# Side-chain replacements in a nanobody against a Chloroflexota cupin

The starting design was a 116-residue nanobody (VHH) that sat against its target with all three CDRs. The target was a cupin type-2 domain-containing protein from Chloroflexota, possibly a single domain of it.

Target sequence: MKVFHLPESVKFDQHRPHAEPLHVDKMGRVLLFGLRPGQTVAEHSAPSSPVYIVVLSGKGIFTGGDGIEHVLGPGAMLVINPDESHAIRALEDALTFVAILHGSPWS

Starting nanobody: QVQLVESGGGLVRTGGSLRLSCAASGSFADIFYVKWYRQAPGLQREWIATIVNERFTKYASSVEGRFTGSRENEETVYLYLNNLEPEDTAVYYCEVELVFQIRKYWGQGTQVTVSS

Here is the predicted structure of the unmutated complex.
Amino acid sequence: MKVFHLPESVKFDQHRPHAEPLHVDKMGRVLLFGLRPGQTVAEHSAPSSPVYIVVLSGKGIFTGGDGIEHVLGPGAMLVINPDESHAIRALEDALTFVAILHGSPWS
Amino acid sequence: QVQLVESGGGLVRTGGSLRLSCAASGSFADIFYVKWYRQAPGLQREWIATIVNERFTKYASSVEGRFTGSRENEETVYLYLNNLEPEDTAVYYCEVELVFQIRKYWGQGTQVTVSS
Repeated sequence: MKVFHLPESVKFDQHRPHAEPLHVDKMGRVLLFGLRPGQTVAEHSAPSSPVYIVVLSGKGIFTGGDGIEHVLGPGAMLVINPDESHAIRALEDALTFVAILHGSPWS
Repeated sequence: QVQLVESGGGLVRTGGSLRLSCAASGSFADIFYVKWYRQAPGLQREWIATIVNERFTKYASSVEGRFTGSRENEETVYLYLNNLEPEDTAVYYCEVELVFQIRKYWGQGTQVTVSS
């Protein structure tokens, strides 16, 4: 069993979103994302994997395949379907969230 | 449009060293992991290393202790080849998966030749 205290693990990059691998195994990966205000993860998709996201701090605009923008903050959880296009933008505060995906570098 | 380039191959004598580079370029070209493979003439492609970062690495037993991977930055990962032997002669390839584009990319390979 591994335990993470996520506020202490968050990292940011001055110019782009930062993704920190917290855990990587045969079944998938757990990434901790830090976005400074206004930073974006441009529209993209994860082939053959859902993306499970839990928002930890700040607010962001999350847009899925239907094009509907959702303003989400701490405690929100979302599921992005495999191959579903999505985009993320941090608002006025730094946005942090955990993303869990299938697909392993060890397979 | 992401492009992946391996470099750093060459001709060395037995016992020599080389540094291979796996570099991605383009929009959102942040590397999540690099898998290194090699293929000698007439043989099947062999996995030799997987590098995510300092905490998450694995090596094939044939190269463990001699080969070491390190991350230079978000777009470049190195593989240090030490104590090279003639049996290490091959074309070396990197396969990457990107952080923001969950897709796999391959380079064209870099030749390593170890002479006795």

All structures and binding effects described here were computed, and none was measured. Residues are numbered sequentially along each chain, not by an antibody scheme.

In CDR1, Phe32 lay against target Pro21, Arg29 and Leu31, and Asp30 formed a salt bridge with target Arg16. CDR2 covered target Pro21, Val24, Pro105 and Trp106, while its Arg55 paired with target Glu20. In CDR3, Val99 and Phe100 met target Phe33, and Glu97 paired with target Arg29.

Each trial was built on and compared with the baseline, the best design up to that point. Replacements always refer to the nanobody.

## Trial 1: Phe32 to Tyr

Replacing Phe32 with Tyr gave a far poorer predicted binder. The variant could not be placed reliably on the target, so its contacts are unknown. Phenylalanine had rested against target Pro21, Leu31 and Arg29, and the added hydroxyl may have lacked room or a hydrogen-bond partner there.

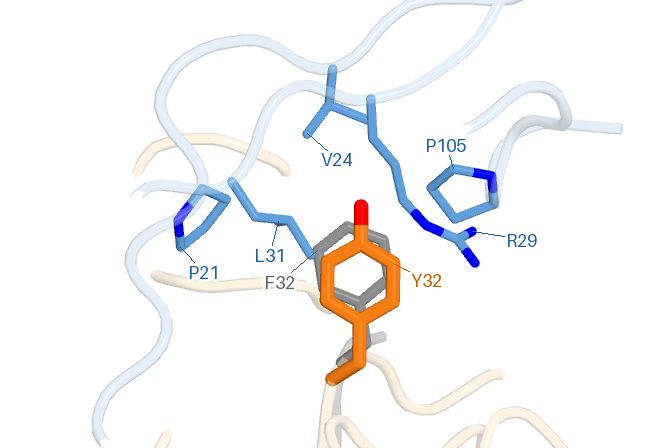
Phe32 to Tyr near target Pro21, Arg29 and Leu31, with the old side chain in gray, the new one in orange and target residues in blue. Dashes in these pictures mark polar contacts in a single prediction; only those that persist from model to model count as bonds in the text.

## Trial 2: Tyr33 to Arg and Ile102 to Gln

Together, Tyr33 to Arg and Ile102 to Gln made a better predicted binder, which became the baseline. Arg33 kept tyrosine's contact with target Pro105. In CDR3, Gln102 stayed against target Ala46 but gave up isoleucine's contact with target Leu101. The nanobody's Phe32 traded target Pro21 for Val24, and its Lys35 lost its hold on target Pro105. These contacts do not explain the gain, and neither replacement can be credited alone.

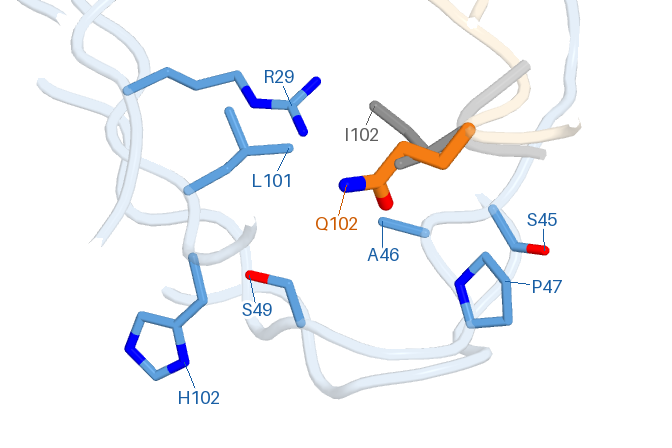
Ile102 to Gln, with target Ala46, Ser49 and Leu101 among the residues drawn.

## Trial 3: Val34 to Thr and Gln102 to Glu

A poorer predicted binder resulted from Val34 to Thr with Gln102 to Glu. Position 34 had no consistent contact with the target in either form. Glu102 kept target Ala46, reached Pro47 and hydrogen-bonded to Ser48, yet the design lost ground. Possibly the carboxylate was costly to strip of water, or threonine unsettled the nanobody's own packing.

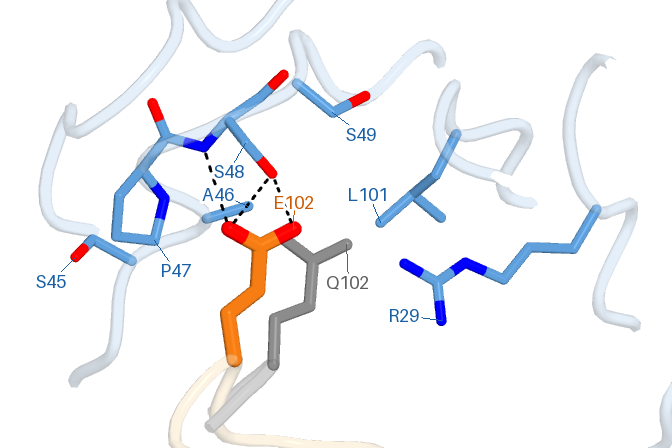
Gln102 to Glu beside target Ala46, Pro47 and Ser48.

## Trial 4: Thr50 to Pro

With Thr50 changed to Pro, the design was a much poorer predicted binder. Threonine had lain against target Trp106, and no dependable binding arrangement emerged without it. Proline lacks a backbone NH and restricts the chain, so it may have distorted the strand supporting CDR2.

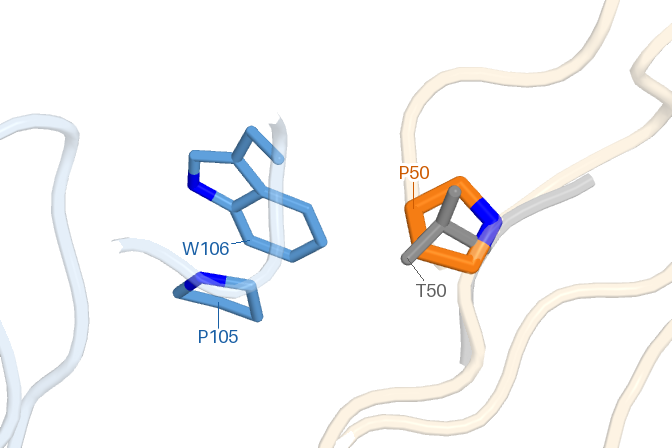
Thr50 to Pro near target Pro105 and Trp106, with the variant overlaid on the earlier design's pose.

## Trial 5: Gln101 to Thr

Gln101 to Thr produced a better predicted binder and was carried forward. Glutamine had made no lasting contact, and threonine only grazed target Ser45, Ala46 and Pro47. Elsewhere, the nanobody's Phe28 reached target His44 and its Gln102 hydrogen-bonded to the backbone of target Ser49. The short, branched side chain may have helped by steadying CDR3 beside this loop.

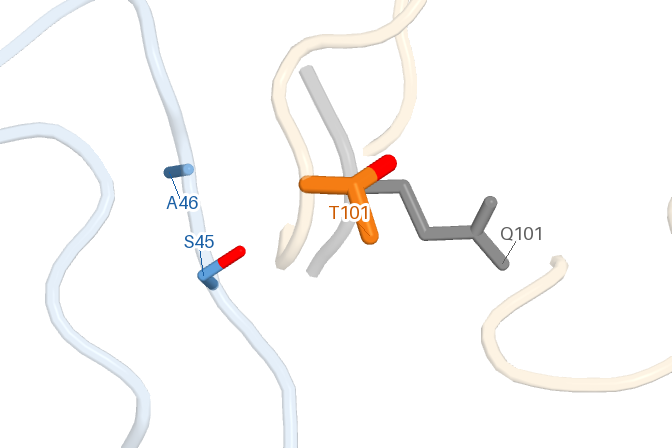
Gln101 to Thr beside target Ser45 and Ala46.

## Trial 6: Phe32 to Tyr and Phe56 to Ile

Combining Phe32 to Tyr with Phe56 to Ile yielded a far poorer predicted binder. Tyr32 retained target Val24, Arg29 and Pro105 but lost Leu31. Phe56 had spanned the target strand from Pro21 to Val24 as well as Trp106, whereas the smaller isoleucine reached only Trp106. The nanobody shifted, breaking the salt bridge from its Asp30 to target Arg16. Since Tyr32 had already been damaging alone, the cost of Ile56 remained uncertain.

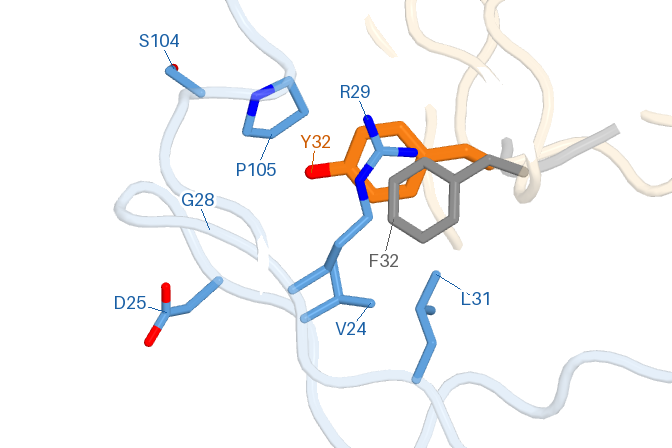
Phe32 to Tyr among target Val24, Arg29, Leu31 and Pro105.

## Trial 7: Phe32 to Tyr and Arg33 to Phe

Phe32 to Tyr, paired with Arg33 to Phe, was a much poorer predicted binder. The pose moved and Tyr32 no longer held the target. Phe33 kept arginine's contact with target Pro105 and took over Val24 and Arg29 from position 32, though not Leu31. The nanobody's Phe28 contacts and Asp30 salt bridge disappeared. The patch seemed to accept a plain phenyl ring more readily than tyrosine, even at the price of a displaced nanobody.

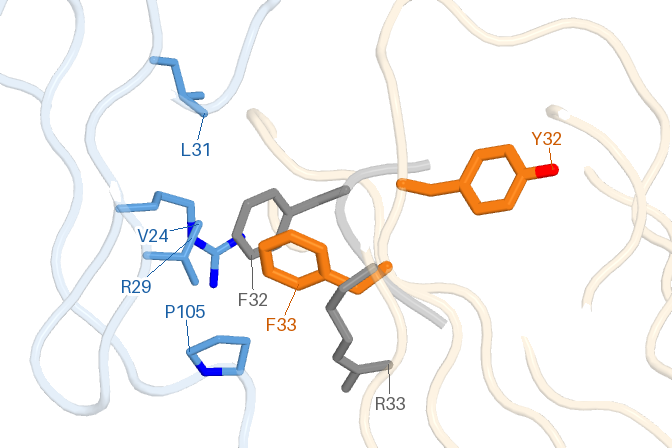
Phe32 to Tyr and Arg33 to Phe, with target Val24, Arg29, Leu31 and Pro105.

## Trial 8: Val52 to Ile

Enlarging Val52 to Ile made the design a poorer predicted binder. Both side chains touched target Pro105 and Trp106, but isoleucine exchanged Pro21 for Val24. The nanobody's Phe32 lost Val24 at the same time, suggesting that the extra carbon crowded a neighbor instead of filling empty space.

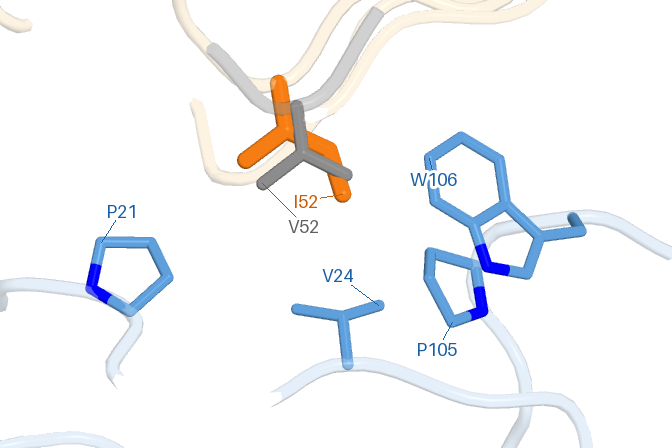
Val52 to Ile among target Pro21, Val24, Pro105 and Trp106.

## Trial 9: Thr101 to Ser

Trimming Thr101 to Ser left a poorer predicted binder. Of threonine's light contacts with target Ser45, Ala46 and Pro47, only Ser45 remained, and the nanobody's Phe28 lost target His44. Serine keeps the hydroxyl, so threonine's methyl-bearing branch, which glutamine also lacks, was probably the useful feature.

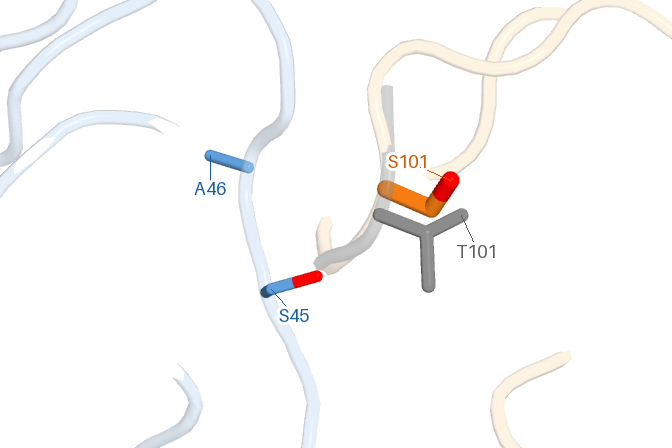
Thr101 to Ser beside target Ser45 and Ala46.

## Trial 10: Phe32 to Arg and Phe100 to Tyr

The variant carrying Phe32 to Arg and Phe100 to Tyr was a far poorer predicted binder. Its position on the target was too uncertain to assign contacts. Arg32 would bring positive charge to a largely nonpolar patch beside target Arg29. Tyr100 would add a hydroxyl where phenylalanine had met target Phe33, Val41 and His44. Either could have been responsible.

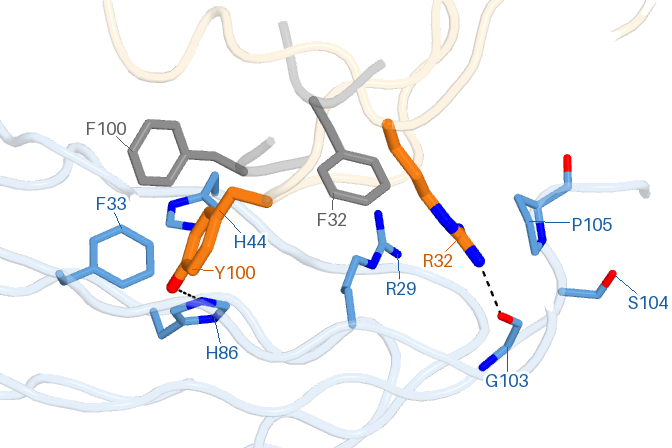
Phe100 to Tyr and Phe32 to Arg, with target Arg29, Phe33, His44 and Pro105 among the residues drawn.

## Trial 11: Asp30 to Ser and Arg33 to Tyr

Changing Asp30 to Ser and returning Arg33 to Tyr gave a poorer predicted binder. Neutral serine merely brushed target Arg16, where aspartate had formed a salt bridge. Tyr33 still touched target Pro105. The nanobody's Lys35 regained its hydrogen bond to that proline's backbone while its Phe32 lost target Val24, undoing changes seen in trial 2. The missing charge pair is a plausible cause, but it was not tested separately.

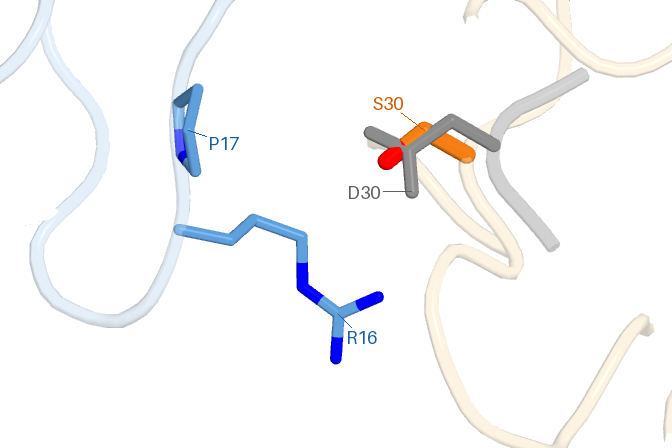
Asp30 to Ser beside target Arg16 and Pro17.

## Trial 12: Asn53 to Leu and Lys58 to Tyr

Asn53 to Leu with Lys58 to Tyr was a much poorer predicted binder. No trustworthy pose was found. Asparagine had skimmed target Glu20 and Pro21, and lysine had lain along target Trp106. Leucine may have been ill suited to the acidic neighborhood, or the rigid tyrosine ring may have fitted badly against the tryptophan.

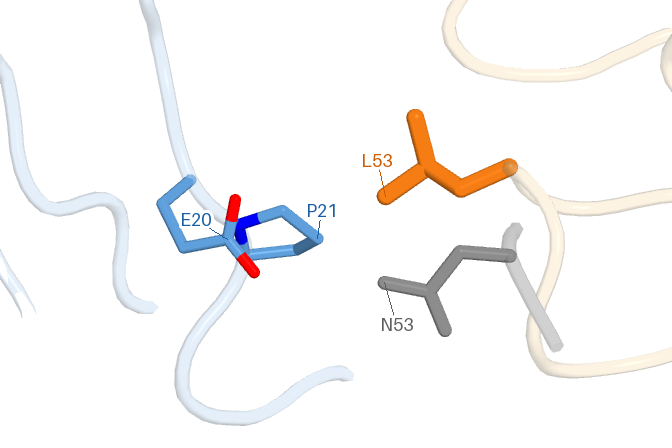
Asn53 to Leu near target Glu20 and Pro21.

## Trial 13: Val99 to Gly

Reducing Val99 to Gly produced a far poorer predicted binder. The position lost its contact with target Phe33. The nanobody's Phe100 picked up target Pro17 and a backbone hydrogen bond to target His44, but its Asp30 salt bridge broke. Valine probably both covered a hydrophobic surface and restrained CDR3, and glycine can do neither.

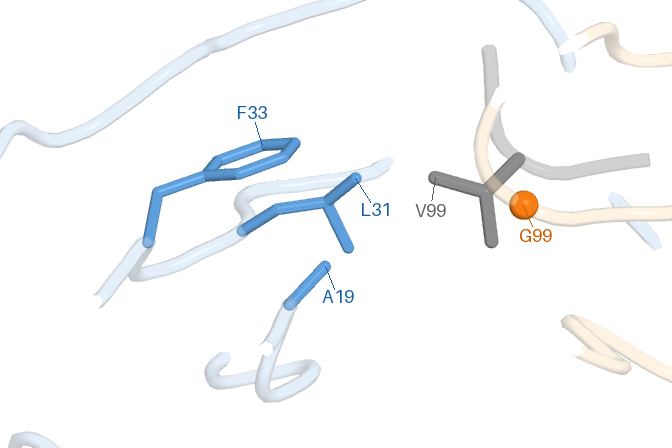
Val99 to Gly near target Ala19, Leu31 and Phe33.

## Trial 14: Phe28 to Leu

A better predicted binder came from Phe28 to Leu, and it became the baseline. Leucine kept target His44 but let go of Ala42, and the hydrogen bond from the nanobody's Gln102 to target Ser49 also disappeared. The contacts do not account for the gain, although a smaller hydrophobic side chain may have sat more comfortably against this loop.

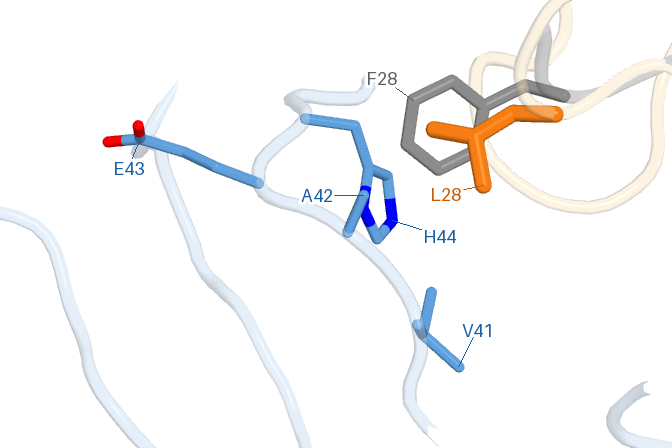
Phe28 to Leu beside target Val41, Ala42, Glu43 and His44.

## Trial 15: Arg55 to Glu and Lys58 to Tyr

With Arg55 to Glu and Lys58 to Tyr, the design was a far poorer predicted binder. Arginine had paired with target Glu20 and hydrogen-bonded to the backbone of target Pro21. Glutamate did neither and only glanced off target Lys2. Tyr58 kept target Trp106, but the nanobody's Phe56 lost it. Reversing the charge opposite Glu20 was a likely penalty, though Tyr58, also present in trial 12, may have contributed.

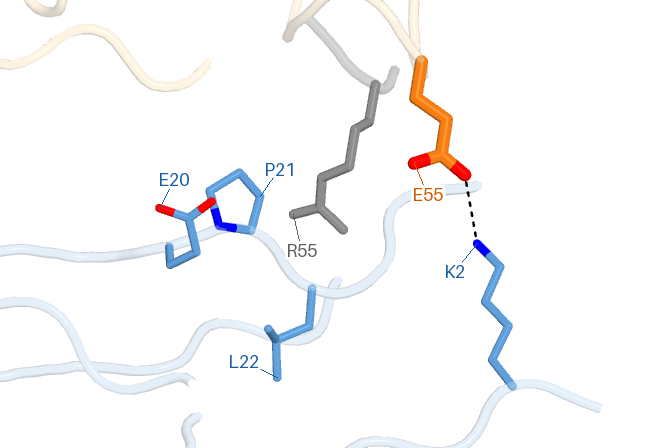
Arg55 to Glu near target Lys2, Glu20, Pro21 and Leu22.

## Trial 16: Phe100 to Gly

Phe100 to Gly left a much poorer predicted binder. The ring had lain against target Phe33, Val41 and His44, whereas glycine made only faint contact with target His44, Ser45, Ala46 and Leu101. A new hydrogen bond from the nanobody's Arg33 to the backbone of target Pro105 did not compensate. The ring had probably served as a hydrophobic anchor.

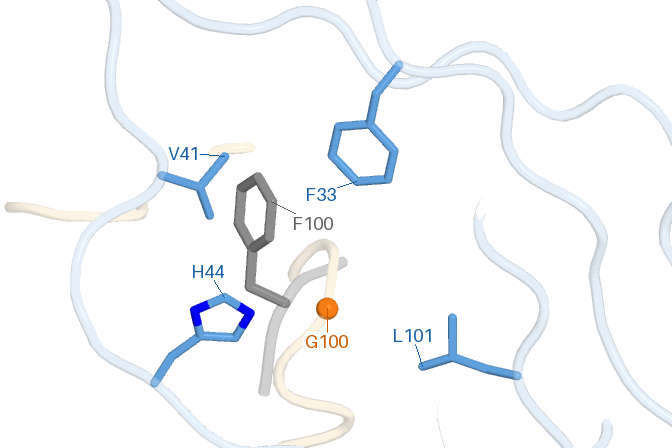
Phe100 to Gly among target Phe33, Val41, His44 and Leu101.

## The final design

The best design was that of trial 14, carrying Phe28 to Leu, Tyr33 to Arg, Gln101 to Thr and Ile102 to Gln. It was a far better predicted binder than the start, and its interface was modelled with confidence.

Final nanobody: QVQLVESGGGLVRTGGSLRLSCAASGSLADIFRVKWYRQAPGLQREWIATIVNERFTKYASSVEGRFTGSRENEETVYLYLNNLEPEDTAVYYCEVELVFTQRKYWGQGTQVTVSS

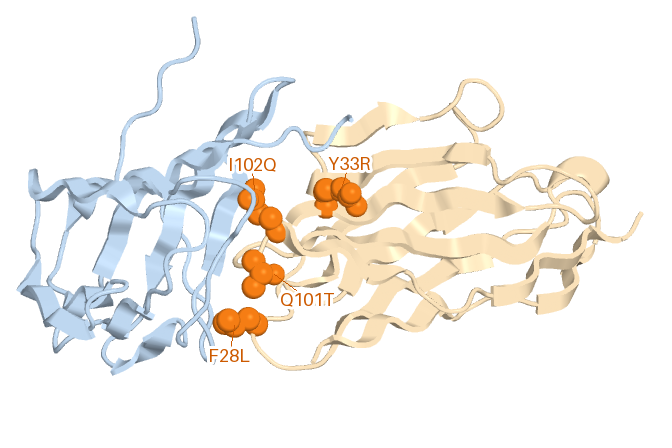
The whole final complex, with the target in pale blue, the nanobody in pale orange and side chains that differ from the start as orange spheres.

## What the predictions favored

The predictions favored hydrophobic cover of two target surfaces. The nanobody's Phe32 lay against target Val24, Arg29, Leu31 and Pro105, while its Val99 and Phe100 covered target Phe33, with the ring extending to Val41 and His44. Tyr32, Gly99 and Gly100 were each very costly alone.

In CDR2, the preferred arrangement kept Thr50, Val52, Phe56 and Lys58 over the target surface between Pro21 and Trp106. Pro50 and Ile52 were unfavorable alone, and Ile56 and Tyr58 appeared only in poorer combinations.

The best model also matched charges: nanobody Asp30 and Glu75 with target Arg16, nanobody Arg55 with target Glu20, and nanobody Glu97 with target Arg29. Variants that removed the charge at 30 or reversed it at 55 fared worse, though each carried another replacement.

Along the target loop from Ala42 to Ser49, the predictions favored Leu over Phe at nanobody position 28, and Thr over Gln or Ser at 101. Arg33 and Gln102 were supported only as a pair. Extra hydrogen bonds did not reliably improve predicted binding, and were no reason to give up the hydrophobic contacts.